Client: The target is a YlmC/YmxH family sporulation protein from Eubacteriales, possibly just one domain of it: MERFSTLREKQVINICDGKCIGHVFDLVLDCHCGAVCALVVPGCSRLRSYLFGGGEDVVIPWNKVVKIGEDVILVELDHHTPMR

The starting design is a 93-residue minibinder: PPRWERVGSERIEFPELRELFLDFVFAAAQARRRGVSQARMPVRLAGLPREEQLRQLRRIARRVSRLLARDGVSVEIAELDDGRFEAIISGRN

Modelled complex:
Amino acid sequence: MERFSTLREKQVINICDGKCIGHVFDLVLDCHCGAVCALVVPGCSRLRSYLFGGGEDVVIPWNKVVKIGEDVILVELDHHTPMR
Amino acid sequence: PPRWERVGSERIEFPELRELFLDFVFAAAQARRRGVSQARMPVRLAGLPREEQLRQLRRIARRVSRLLARDGVSVEIAELDDGRFEAIISGRN
């Protein structure tokens, strides 16, 4: 069983473009069933966050998580998810 | 009201308690996804007297249980014979 504290240590990699998105820092739950619906990763660089008073977080639907490995979390985001 | 909400927006004053809260929520979600009726995981809360550790662990467990009550999930804290603590996550639906 994976712990959230261990999950946070892994890099999130989008397999569609090979880019590192960051590290998970929060979860989204479905209020009806209590299931994890999404992972939340900080959405912008440190610099952008300073300029805009906080960047938008990247919300990765749970069904887009391809694999949770020892060092990485592989996700499949095709850039149709709101990035801004 | 929204159908979901961010877990990390819960008001938790102590950072180690916030991590435990997220650990319990995530463990419950994994147990439910796997169809497991009960899961156990070792837990600890360093830097406090043992009685206070147990009290805070149980407080967080109750808070997770209230959050997930509608889904039949509960979290309890057990003391092991060697003095360690274990979270017991039970699913009932």

What does the site look like?

Consultant: It spans the target's N-terminus, with Phe4 and Arg8 in a helix, the strand around Asp26 to Asp30, the Cys31 to Cys33 loop, and Trp62. The binder meets it mainly with its first strand and first helix. All structures and binding effects here are computed, not measured.

Client: What happens with binder Ala29 to Val and Pro42 to Met?

Consultant: The prediction is about level, so neither is kept. In the first helix, Ala29 rests on target Val36, whereas Val meets Trp62 instead. On the second strand, position 42 retains its backbone hydrogen bond to target Arg3.

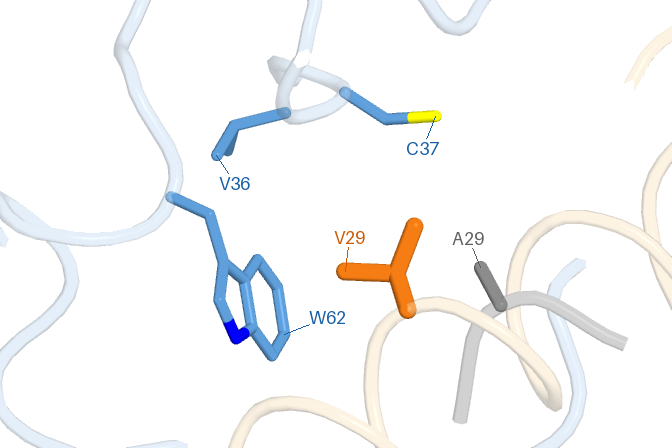
Ala29 to Val near Val36, Cys37 and Trp62, with the old side chain gray, the new one orange and target residues blue. Only one of the repeated predictions is pictured each time, with dashes for its possible hydrogen bonds; the text counts only contacts that most of the models share.

Client: And Phe26 to Ala with Arg33 to Glu, both in the first helix?

Consultant: That pair comes out behind in the prediction and is dropped. Phe26 nestles among target Glu2, Arg3, Phe4, Leu7, Leu27 and Trp62, while Arg33 leans on Trp62. The variant has no reliable pose. Ala would leave a largely hydrophobic pocket empty, though this round cannot separate the changes.

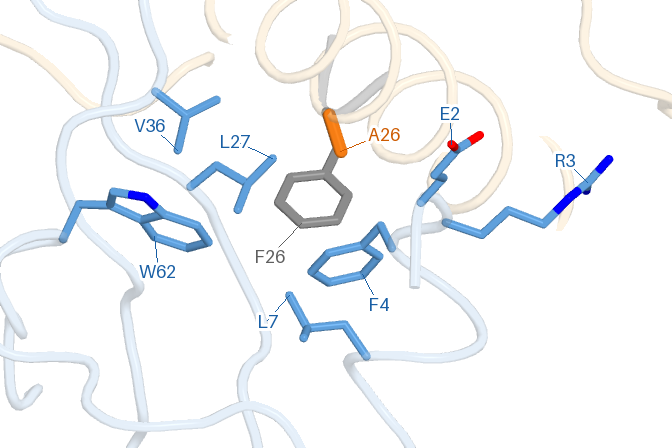
Phe26 to Ala amid target Phe4, Leu7, Leu27 and Trp62.

Client: What about Glu19 to Tyr with Phe26 to Glu?

Consultant: The calculation disfavors them, so the starting design remains the current lead. No dependable pose emerges. Tyr cannot form Glu19's salt bridge to target Arg8, and Glu26 would put a charge among nonpolar side chains. Either could hurt.

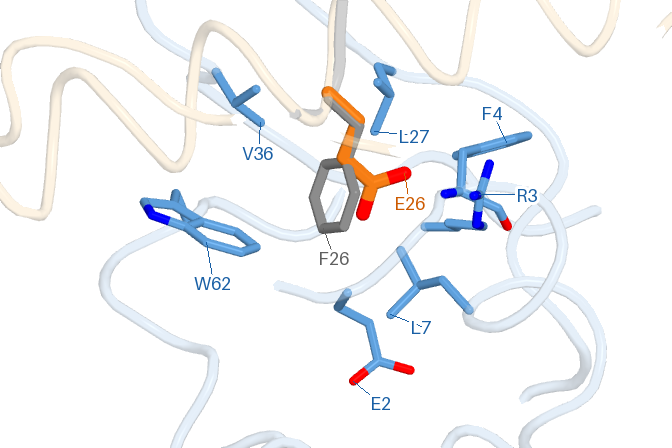
Phe26 to Glu, overlaid on the earlier pose, near target Phe4, Leu7, Leu27 and Trp62.

Client: How does Asp23 to Ile do, in the same helix?

Consultant: Predicted affinity decreases, and it is set aside. Asp23 hydrogen-bonds to the backbone of target Phe4 and Ser5, apparently capping the start of that helix. An Ile side chain cannot accept hydrogen bonds, which may be why its placement is uncertain.

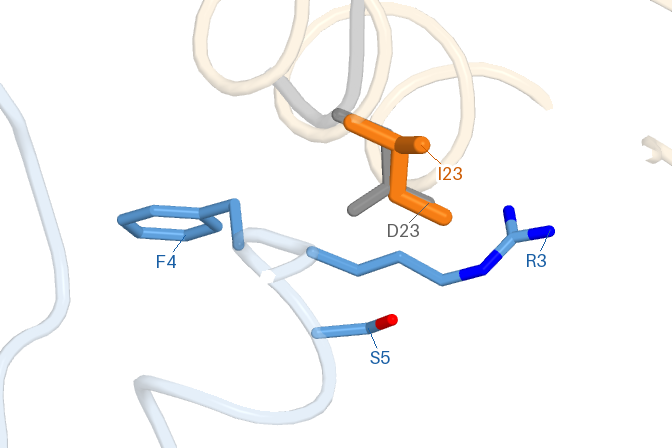
Asp23 to Ile, overlaid on the earlier pose, beside target Arg3, Phe4 and Ser5.

Client: Suppose the binder's Arg3 becomes Pro?

Consultant: Predicted affinity hardly moves, so Arg stays. This loop position loses its packing against target His32 but keeps the backbone bond to Cys31, suggesting that the side chain is secondary.

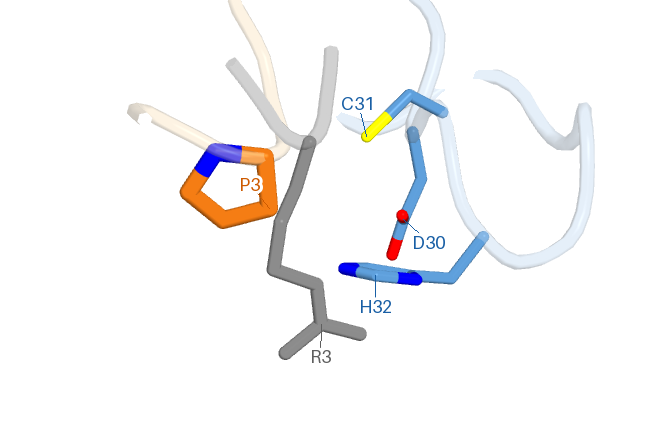
Binder Arg3 to Pro beside target Asp30, Cys31 and His32.

Client: Back in the first helix, Arg32 to Tyr with Arg33 to Ser?

Consultant: The calculation is indifferent, and the current lead stands. Arg and Tyr at 32 both just graze target Cys33. Ser33 gives up the contact with Trp62, with no evident net cost.

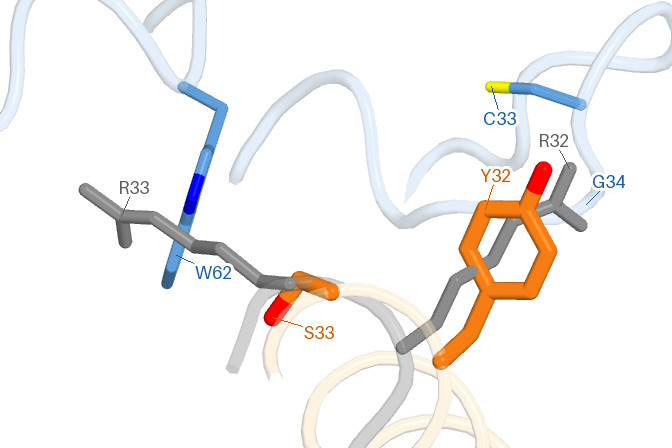
Arg32 to Tyr and Arg33 to Ser near target Cys33, Gly34 and Trp62.

Client: And Arg33 to Glu alone?

Consultant: It is computed to be favorable and becomes the current lead. Glu only brushes target Trp62, where Arg packed, so the local contacts don't explain the gain. Elsewhere, binder Asp23 adds a salt bridge to target Arg3, Met41 packs on that same arginine, and Glu19 meets target Ser5. This points to Ala26 as the liability in the earlier pair.

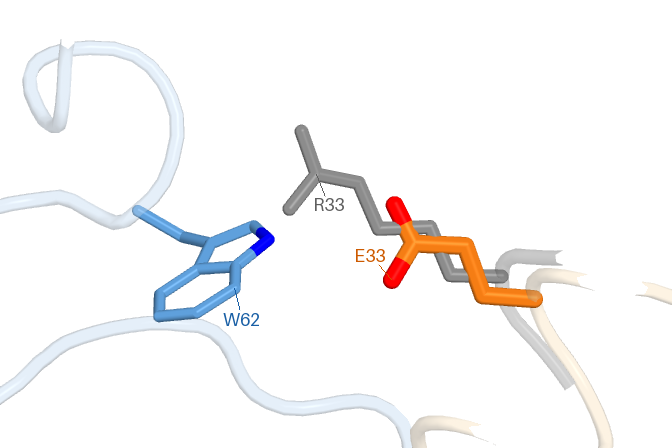
Arg33 to Glu beside target Trp62.

Client: In the first strand, what of Trp4 to Leu with Glu5 to Gln?

Consultant: Together they come out ahead in the prediction, and both join Glu33 in the current lead. In the preceding model, both positions barely reach the target. Now Leu4 packs against target Asp30, while Gln5 pairs backbones with Leu29 and rests on Cys31. Binder Gly8 also regains a backbone bond to target Asp26. The strand seems better seated, but neither change can be credited alone.

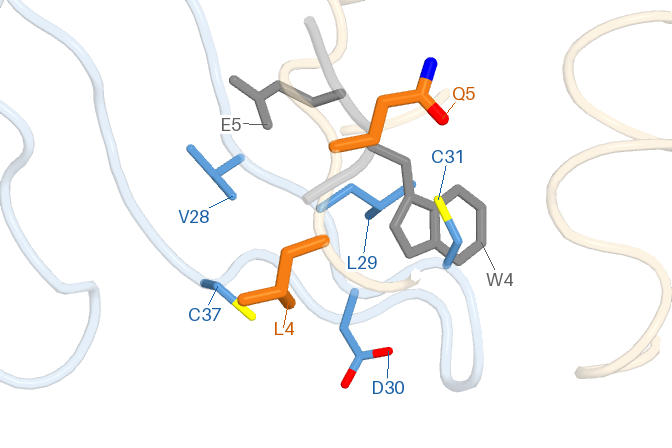
Trp4 to Leu and Glu5 to Gln along target Val28 to Cys31, with the old binder overlaid on the new pose.

Client: What if Leu4 then becomes Arg?

Consultant: The two are about even in the prediction, so Leu stays. Contact shifts from target Asp30 to Cys37, suggesting room for quite different side chains here.

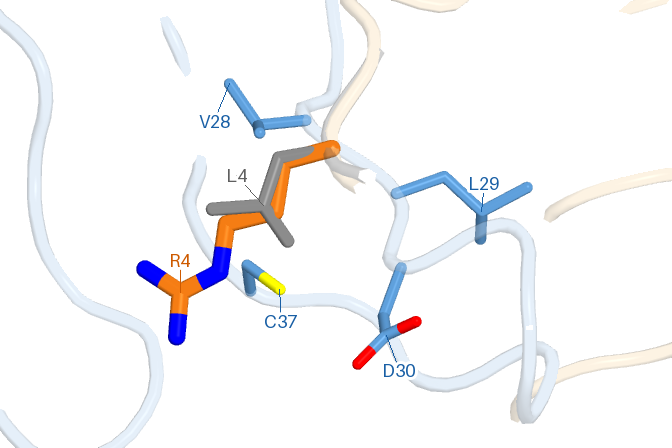
Leu4 to Arg near target Asp30 and Cys37.

Client: And Gln5 to Met, with Arg18 to Tyr in the first helix?

Consultant: That variant is expected to be a weaker binder and is discarded. Met5 preserves the contacts with target Leu29 and Cys31, and Tyr18, like Arg, merely skims target Phe25 and Asp26. The contacts leave the loss unexplained.

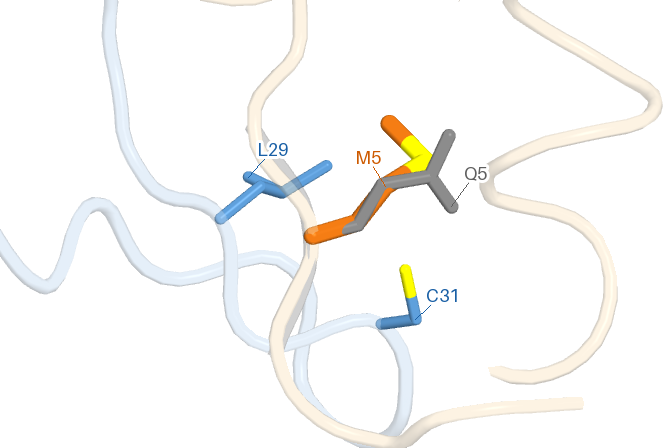
Gln5 to Met beside target Leu29 and Cys31.

Client: How about Glu33 to Gln, with Arg70 to Gln in the second helix?

Consultant: The pair is computed to be unfavorable and isn't kept. Position 33 still only brushes target Trp62, and Gln70 grazes target Cys31 as well as the His32 that Arg grazed. Two charges disappear, but such faint contacts reveal no cause.

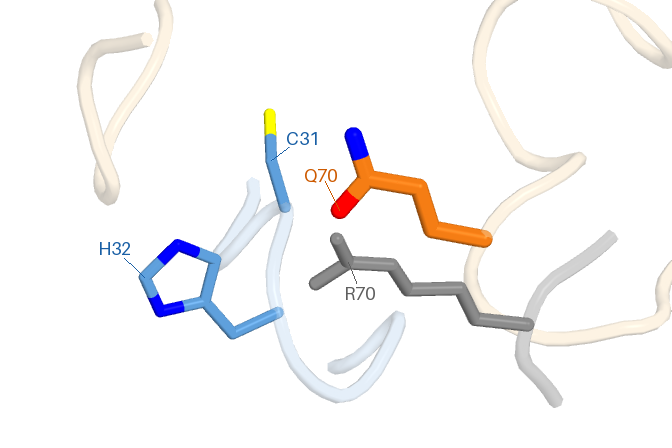
Arg70 to Gln near target Cys31 and His32.

Client: What does Phe26 to Ile do?

Consultant: Predicted affinity decreases sharply, so Phe stays. In the current lead, its pocket also includes target Val36, while the Ile variant has no trustworthy pose. Hydrophobicity alone seems insufficient: Ala, Glu and Ile all lack the broad, flat ring.

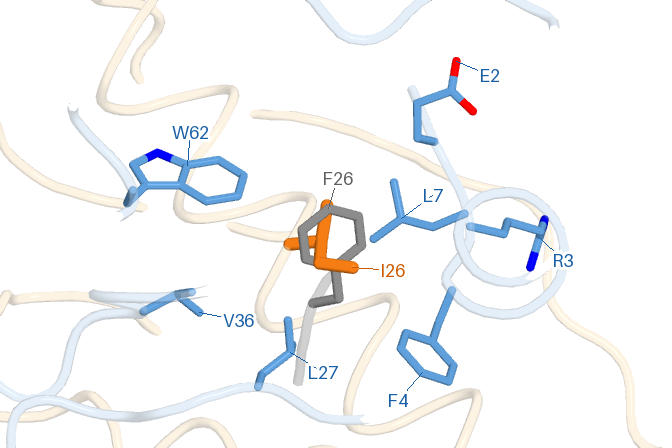
Phe26 to Ile amid target Phe4, Leu7, Leu27, Val36 and Trp62.

Client: And Asp23 to Ser?

Consultant: It comes out far behind in the prediction and is dropped. Ser keeps the bond to target Phe4's backbone but loses those to Ser5 and the salt bridge to target Arg3. Binder Phe26 also loses touch with target Val36 and Trp62, as does Ala39 with target Met1. Taken with Ile, this suggests that the carboxylate helps position the whole helix.

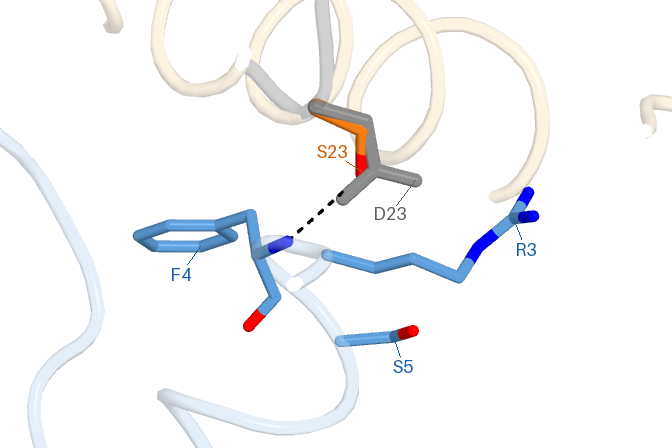
Asp23 to Ser beside target Arg3, Phe4 and Ser5.

Client: What about Gln30 to Glu, with Glu33 back to Arg?

Consultant: The calculation finds little difference, and the current lead holds. Gln30 packs on target Met1 and Glu2 and bonds to Glu2's backbone, whereas Glu30 only skims Trp62. Arg33 finds no lasting contact. The contacts don't show why these losses are tolerated.

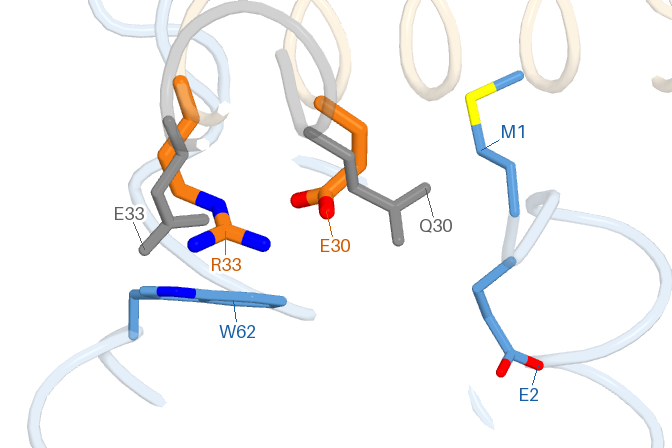
Gln30 to Glu and Glu33 to Arg near target Met1, Glu2 and Trp62.

Client: Does Glu19 to Asp matter?

Consultant: Predicted affinity is essentially unchanged, so it isn't adopted. The shorter acid keeps the salt bridge to target Arg8 and packs there instead of on Ser5.

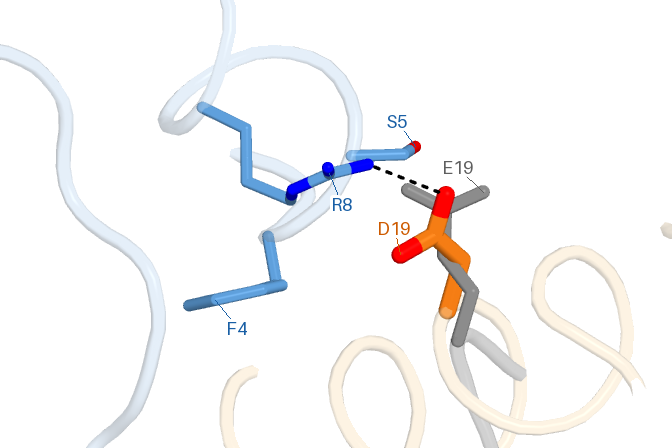
Glu19 to Asp near target Phe4, Ser5 and Arg8.

Client: And Ser9 to Arg, in the loop after the first strand?

Consultant: The calculation favors it, and it enters the current lead. Both side chains scarcely touch target Asp26. A positive charge might suit the acidic patch of target Asp26 and Asp57, but no new salt bridge appears, so that is only an inference.

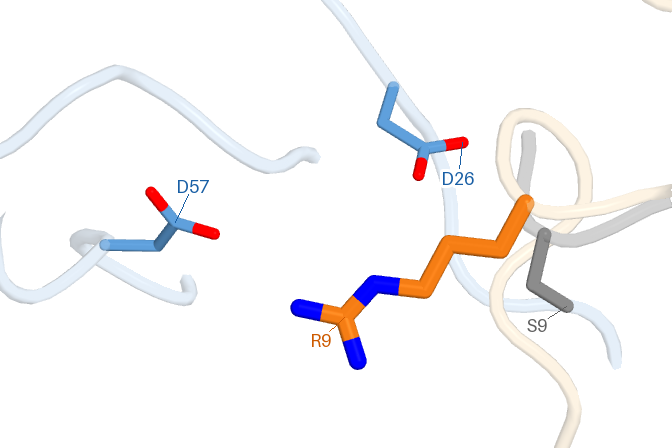
Ser9 to Arg near target Asp26 and Asp57.

Client: What about Glu19 to Gln, with Asp71 to Ala in the second helix?

Consultant: This is expected to be a stronger binder, and both changes are kept. Gln19 still rests on target Ser5 but gives up the Arg8 salt bridge. Ala71 stays against target Cys33 and trades Asp's bond to Gly34 for a backbone bond with His32. Binder Glu33 now hydrogen-bonds to target Trp62 and Leu68 packs on target Leu29, while Asp23 loses its salt bridge and Arg32 its bond to target Cys33. The second helix may sit more snugly, though neither change is isolated.

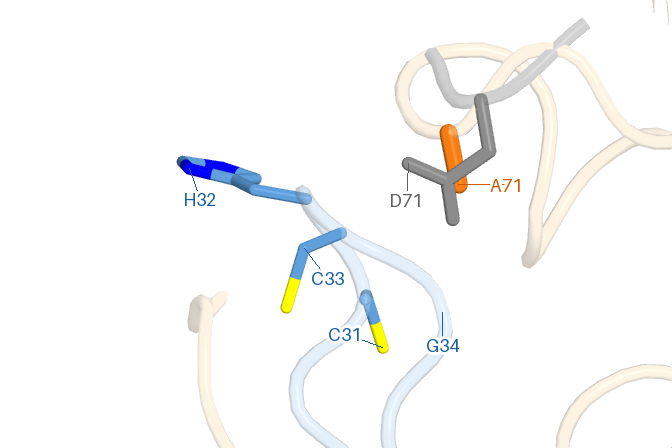
Asp71 to Ala beside target Cys31, His32, Cys33 and Gly34.

Client: Which design is best overall?

Consultant: That one, which comes out far ahead of the start in the prediction, with a confidently modelled interface. It carries Leu4, Gln5, Arg9, Gln19, Glu33 and Ala71: PPRLQRVGRERIEFPELRQLFLDFVFAAAQARERGVSQARMPVRLAGLPREEQLRQLRRIARRVSRLLARAGVSVEIAELDDGRFEAIISGRN

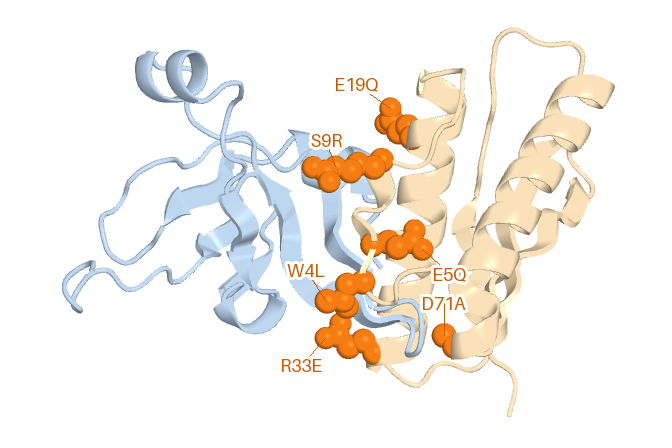
The final complex, with the target pale blue, the binder pale orange and the changed side chains as orange spheres.

Client: So what does this target want from a binder?

Consultant: The predictions favor two anchors on the binder's first helix: an aromatic ring at 26, filling the pocket of target Phe4, Leu7, Leu27 and Trp62, and an Asp at 23, capping the target's helix. They also favor a strand paired with the backbone of target Leu27 to Cys31. Beside it, binder Arg6 bridges target Asp26 and Asp57 in the models, though no round varies it.

Around that core, Glu33 and Arg9 are each favored alone, while Leu4 with Gln5, and Gln19 with Ala71, are favored as pairs. Binder positions 3, 4 and 19 tolerate some variety, and the salt bridge to target Arg8 looks dispensable. The calculations argue most against replacing the ring at 26 with a small, branched or charged side chain, and against losing the carboxylate at 23.